The target is the bacterial ferric uptake regulation protein.

Target sequence: MRAFPGDDHDHQHCIDEALAEAERLCAQRGRRLTALRRRVLELIWESHQPVKAYDLLARLREGTAAAAPPTVYRTLDFLMAERFVHRLASINAYVGCGHPEHSHNGQFLICRYCHRVAELDDDAIEASLDHRAGELGFVQLEQTVEIEGICPRCRPLADAPS

Starting binder sequence: GEIRSAVLEDVEDEDGEESLALTIEVRMSPEALPRFMAELLGSPEVQALGDFRVVLYVNPEPDADGYVNAMIIVDFRPRRGARRAQ

All structures and outcomes here are computed predictions, with no experiment behind them.

The first mutant changes binder Tyr57 to Trp and Asp75 to Tyr. Tyr57 rests against target Ala53 and Leu57, while Asp75 touches target Tyr73 and forms a salt bridge with Arg74. The binder with both replacements is a weaker predicted hit than the starting design. It has no reliable placement on the target, so there are no new contacts to inspect, and neither replacement can be blamed alone.

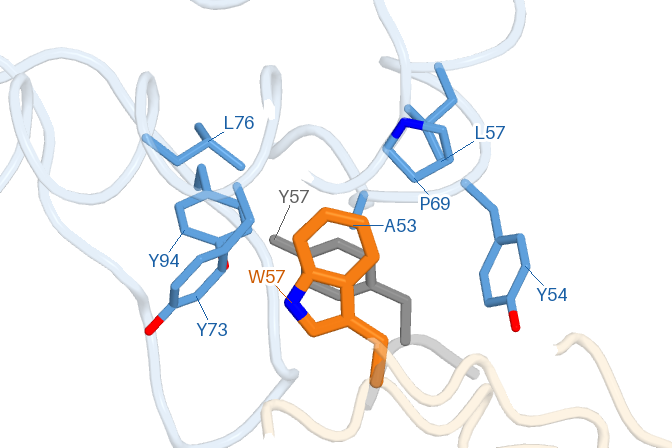
Binder Tyr57 to Trp is shown with the old side chain gray, the new one orange, and target residues including Ala53, Leu57 and Tyr73 blue. These views use one predicted model apiece and draw its polar contacts as dashes; the discussion ignores those that don't recur across predictions.

The next mutant changes binder Ile3 to Val and Asp75 to Thr. Ile3 has no lasting contact with the target, whereas Asp75 meets target Tyr73 and Arg74. With these replacements, the complex is expected to be far less stable. No convincing bound arrangement emerges. Position 75 is the likelier cause, since it faces the target; perhaps a short, branched threonine gives up the charge pair without adding useful packing.

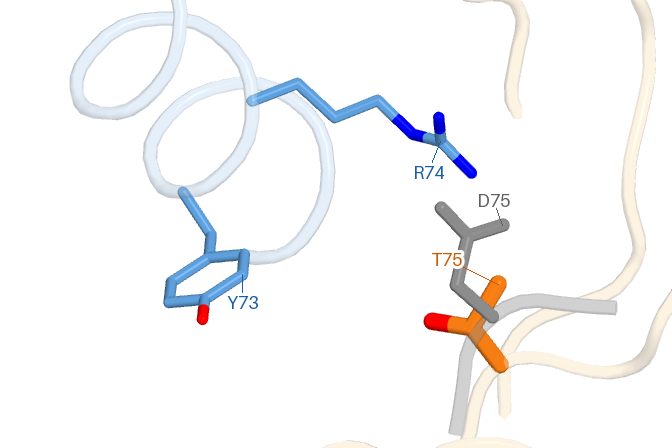
Binder Asp75 to Thr is shown beside target Tyr73 and Arg74.

Binder Glu14 to Tyr alters a loop residue that hydrogen bonds to target Thr34, makes a backbone hydrogen bond with Arg32, lies against Thr34, Leu36 and Arg37, and pairs with the charge of Arg37. This mutant is predicted to bind worse than the starting design. Its placement is uncertain, but a bulky, neutral ring probably cannot stand in for a carboxylate in this arginine-rich patch.

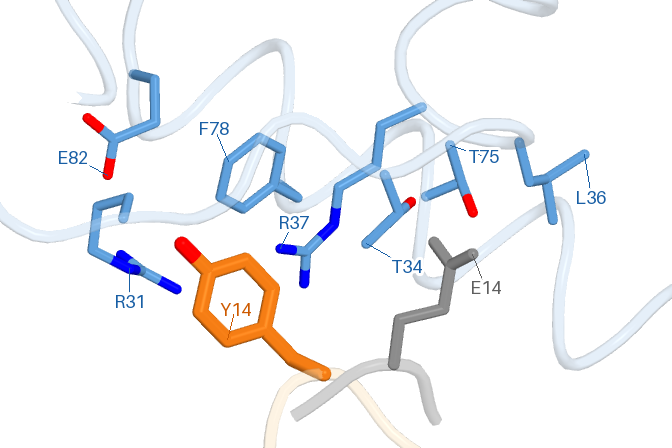
Binder Glu14 to Tyr is overlaid on the earlier design's pose, near target Thr34, Leu36 and Arg37.

Binder Pro60 to Asp comes together with Met71 to Val. Pro60 sits in a loop without a steady partner, and Met71, on the fourth strand, touches target Leu57 and Pro69. This binder is a stronger predicted hit and becomes the best design so far. Asp60 forms a salt bridge with target Lys52, while Val71 keeps the old contacts and, like binder Asn69, now meets target Tyr54. Binder Glu14 loses its backbone hydrogen bond. The new charge pair, the added packing or both could explain the gain.

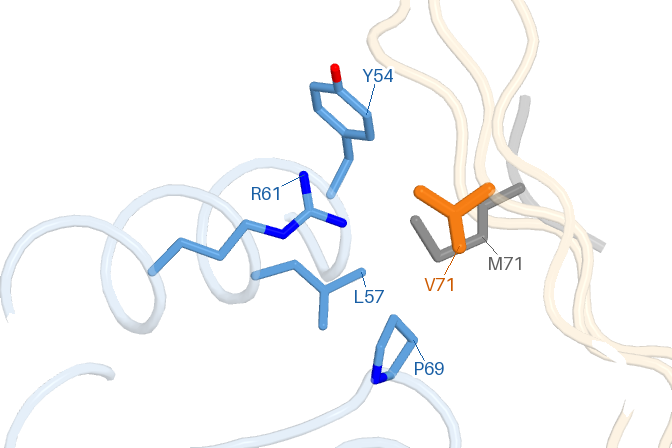
Binder Met71 to Val is shown among target Tyr54, Leu57, Arg61 and Pro69.

On that background, a mutant changes binder Asp13 to Gln, Tyr57 to Met and Asp60 to Gln. Asp13 grazes target Arg74, Tyr57 covers target Ala53, Tyr54 and Leu57, and Asp60 pairs with target Lys52. If the binder acquires these replacements, the modelled complex becomes less stable. The glutamines touch the same partners, but the Lys52 salt bridge is gone, and Met57 trades target Leu57 for Tyr73. Binder Asp15 also loses its bridge to target Arg31. Lost charge pairing and the missing ring may both contribute.

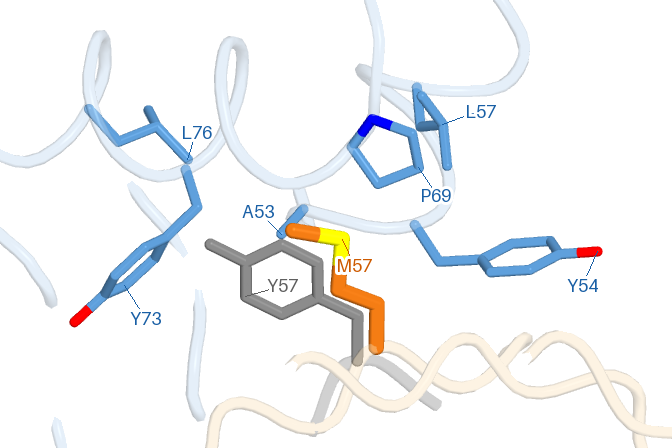
Binder Tyr57 to Met is shown near target Ala53, Tyr54, Leu57 and Tyr73.

Next come binder Ala21 to Gly, Asn59 to Arg and Asp75 to Val. On the target, Ala21 touches Pro70, Asn59 touches Tyr54, and Asp75 engages Tyr73 and Arg74. The prediction for this mutant is much worse binding, and it settles into no dependable position. Glycine may loosen the second strand, arginine may crowd its site, and valine may be too short to make up for the lost salt bridge, but these effects cannot be separated.

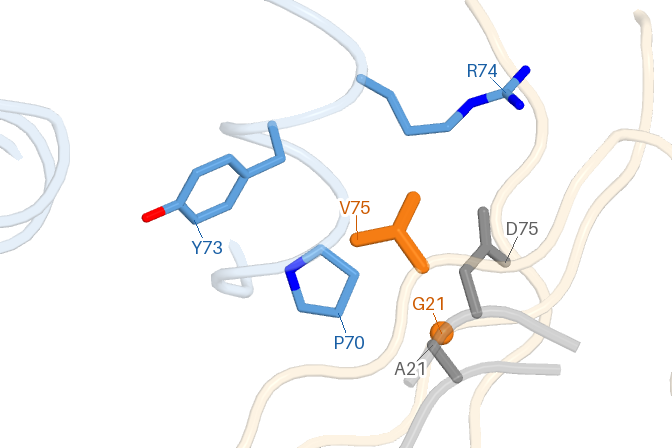
Binder Asp75 to Val and Ala21 to Gly are shown with target Pro70, Tyr73 and Arg74.

Another mutant changes binder Thr23 to Tyr, Ala70 to Val and Val71 to Met. Thr23 touches target Pro69, Ala70 brushes target Tyr54, and Val71 meets target Tyr54, Leu57 and Pro69. The result is a predicted hit comparable to the best design so far, which is retained. Tyr23 extends to target Pro70, the other replacements keep their partners, and binder Glu25 gains a hydrogen bond to target Tyr54. Extra contacts evidently need not improve a design, and methionine seems acceptable at position 71 in this company.

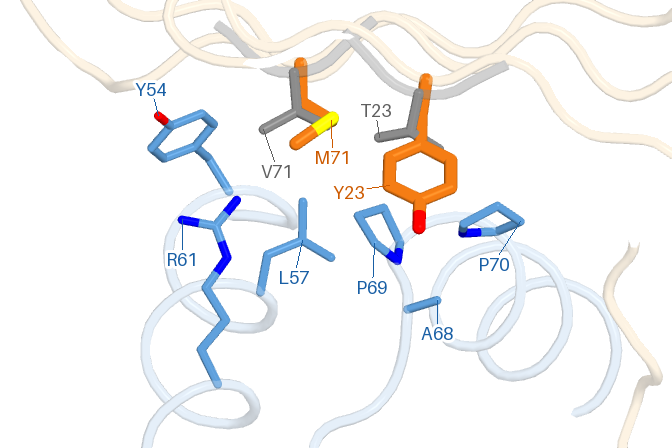
Binder Val71 to Met and Thr23 to Tyr are shown with target Tyr54, Leu57, Pro69 and Pro70.

Binder Tyr57 to Trp is now tried alone, at the third-strand site facing target Ala53, Tyr54 and Leu57. With this replacement the complex is predicted to be more stable, and it is carried forward. Trp57 keeps those partners and also reaches target Pro69, Val72 and Tyr73. Binder Val71 lets go of target Leu57, while binder Asp60 adds packing against target Lys52. The larger ring probably fills the hydrophobic space between two target helices more completely. In hindsight, the first mutant likely suffered from Tyr75, although its background also differed.

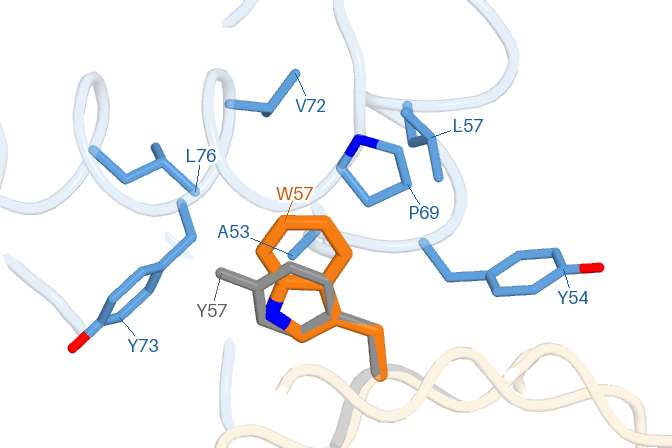
Binder Tyr57 to Trp is shown among target Ala53, Tyr54, Leu57, Pro69, Val72 and Tyr73.

The following mutant changes binder Asp15 to Trp, Glu17 to Asp and Trp57 to Phe. Asp15 pairs with target Arg31 and Arg37, Glu17 has no regular partner, and Trp57 spans the two helices. This mutant is computed to bind worse. Trp15 only skims target Arg31, and Phe57 retains just target Ala53, Tyr54 and Tyr73. Binder Glu14 also slips from target Thr34 and Leu36. New contacts elsewhere, including a salt bridge from binder Arg77 to target Asp77, apparently cannot offset the disturbed loop and smaller ring.

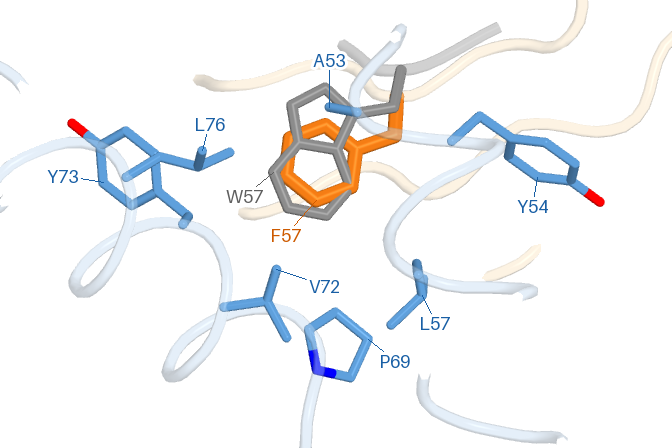
Binder Trp57 to Phe is shown near target Ala53, Tyr54, Leu57 and Tyr73.

Binder Val11 to Phe, Val55 to Asp and Ile73 to Arg all alter the face of the sheet. Val11 lies against target Pro70, Val55 against target Tyr73, and Ile73 against target Pro69 and Pro70. This binder is a far weaker predicted hit than the best design so far. Its bound position is unresolved. Plausibly, burying charges against proline and tyrosine rings costs too much lost hydration, and the phenylalanine may add crowding.

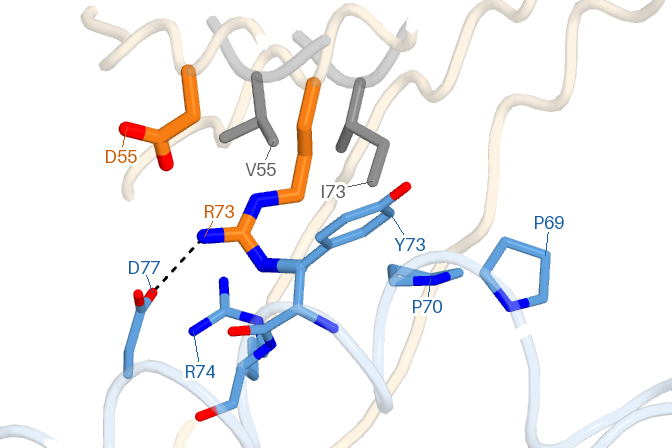
Binder Ile73 to Arg and Val55 to Asp are shown with target Pro69, Pro70, Tyr73 and Arg74.

The next replacements are binder Val58 to Gln, Asn59 to Ser and Asp75 to Met. Val58 grazes target Tyr54, Asn59 rests on it, and Asp75 still touches target Tyr73 and pairs with Arg74. Once the binder acquires all three, the complex is expected to be more stable, making this the best design so far. Gln58 and Ser59 behave much like their predecessors, while Met75 lies across target Pro70, Tyr73 and Arg74. The salt bridge at position 75 is therefore dispensable here. A long, flexible, nonpolar side chain may repay its loss through packing, though methionine is not tested alone.

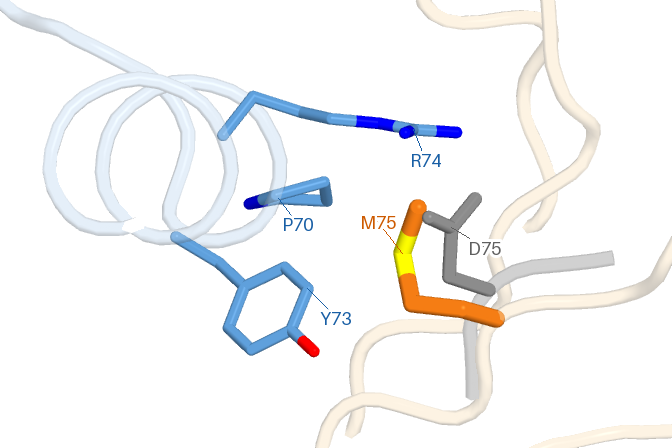
Binder Asp75 to Met is shown beside target Pro70, Tyr73 and Arg74.

Binder Asn69 to Pro changes a fourth-strand residue that leans on target Tyr54. This mutant is predicted to bind about the same and is not kept. The proline touches the same tyrosine, suggesting that this contact does not depend on the asparagine's amide.

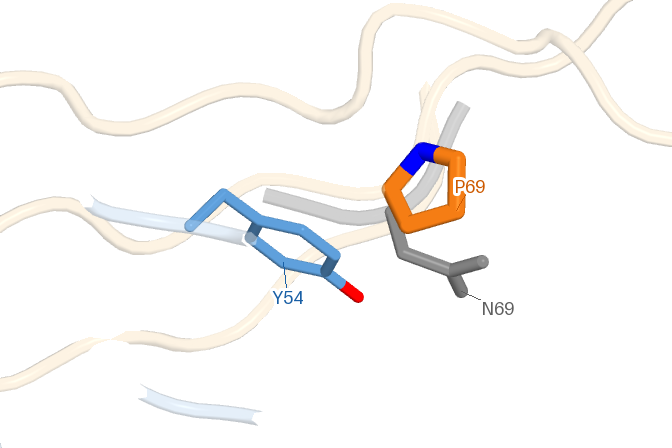
Binder Asn69 to Pro is shown beside target Tyr54.

Binder Glu25 to Leu is then combined with Trp57 to Met. Glu25 forms a salt bridge with target Arg61, and Trp57 occupies the space between the target helices. The resulting binder is a far weaker predicted hit. Leu25 finds no stable partner, and Met57 misses target Pro69 and Val72, although binder Val71 regains target Leu57. Losing a charge pair and the broad ring together probably accounts for the large drop.

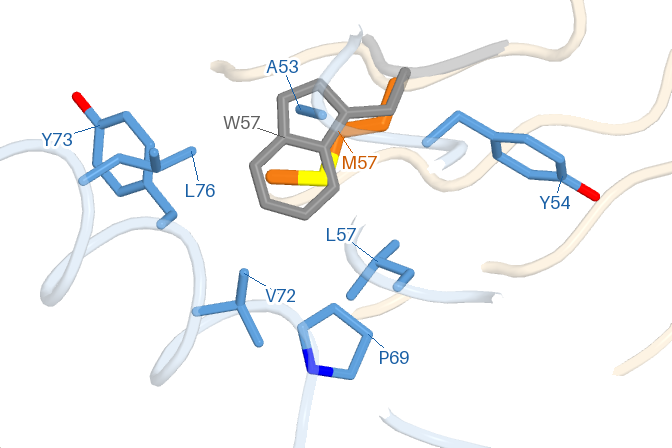
Binder Trp57 to Met is shown among target Ala53, Tyr54, Leu57, Pro69, Val72 and Tyr73.

Another pairing is binder Glu14 to Asp with Trp57 to Arg. Glu14 holds target Arg32, Thr34 and Arg37, while Trp57 sits among largely nonpolar target side chains. Given these replacements, the modelled complex is far less stable, and no trustworthy arrangement is found. Arginine likely fits poorly in the hydrophobic site, and the shorter aspartate may not reach the loop's partners despite keeping the charge.

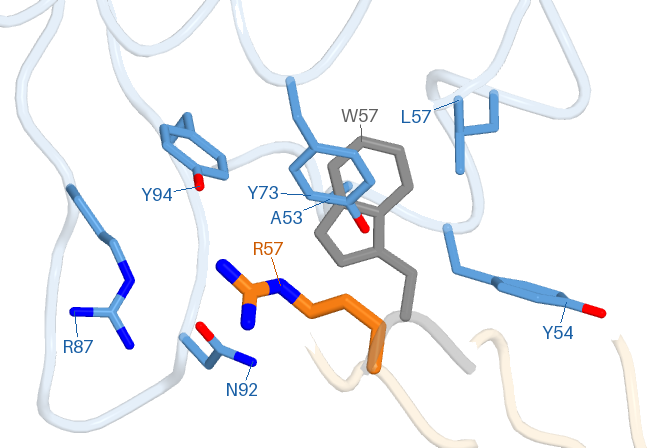
Binder Trp57 to Arg is shown near target Ala53, Tyr54, Leu57 and Tyr73.

Binder Asn69 to Pro returns alongside Gly81 to Ile. Asn69 touches target Tyr54, and Gly81 lies in a loop with no persistent target contact. Predicted binding is about the same, so neither replacement is adopted. The proline again meets target Tyr54 and Ile81 picks up no steady partner, consistent with an essentially unchanged interface.

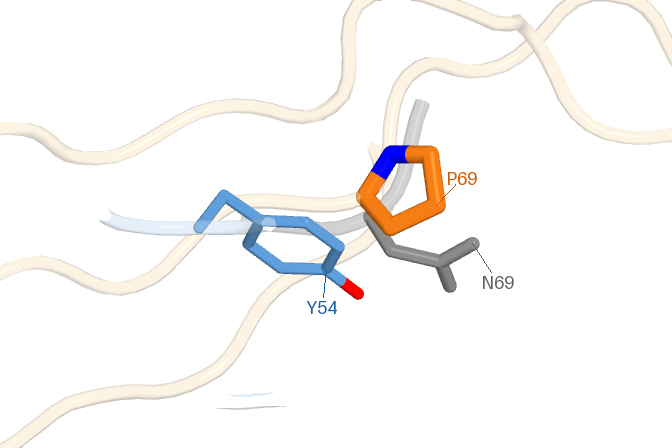
Binder Asn69 to Pro is shown with target Tyr54.

The best design overall carries Tyr57 to Trp, Val58 to Gln, Asn59 to Ser, Pro60 to Asp, Met71 to Val and Asp75 to Met. It is predicted to bind far better than the starting design, with a confidently modelled interface.

Final binder sequence: GEIRSAVLEDVEDEDGEESLALTIEVRMSPEALPRFMAELLGSPEVQALGDFRVVLWQSDEPDADGYVNAVIIVMFRPRRGARRAQ

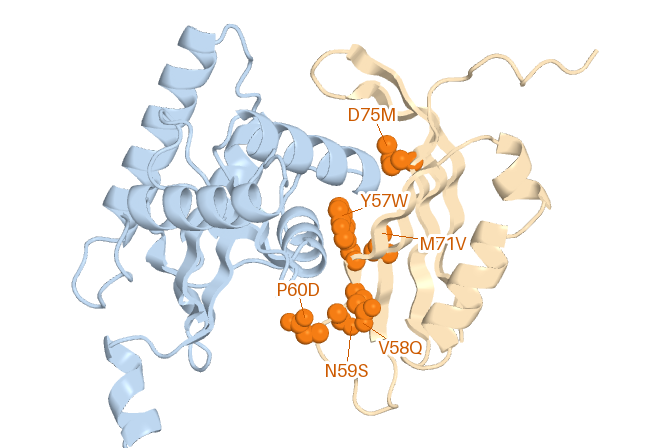
The final complex is shown with the target pale blue, the binder pale orange, and side chains that differ from the start as orange spheres.

The predictions favor a binder with a nonpolar sheet face bordered by acidic residues. The clearest preference is for tryptophan at binder position 57, reaching from target Ala53, Tyr54 and Leu57 across to Pro69, Val72 and Tyr73. Around it, binder Val11, Ala21, Val55, Val71 and Ile73 cover the target's proline and tyrosine rings. At binder position 75, flexible methionine accompanies an improvement, whereas tyrosine, threonine and valine appear only in poorer mutants. At the rim, binder Glu14 and Asp15 engage the target's Arg31, Arg32 and Arg37 cluster, Glu25 pairs with target Arg61, and Asp60 pairs with target Lys52.

The predictions argue against shrinking or charging binder position 57, placing charges on the nonpolar face, and trading the loop's acids for aromatic rings. Of these preferences, only tryptophan over tyrosine at 57 and glutamate over tyrosine at 14 rest on single replacements; the others are inferred from modelled contacts and combined changes.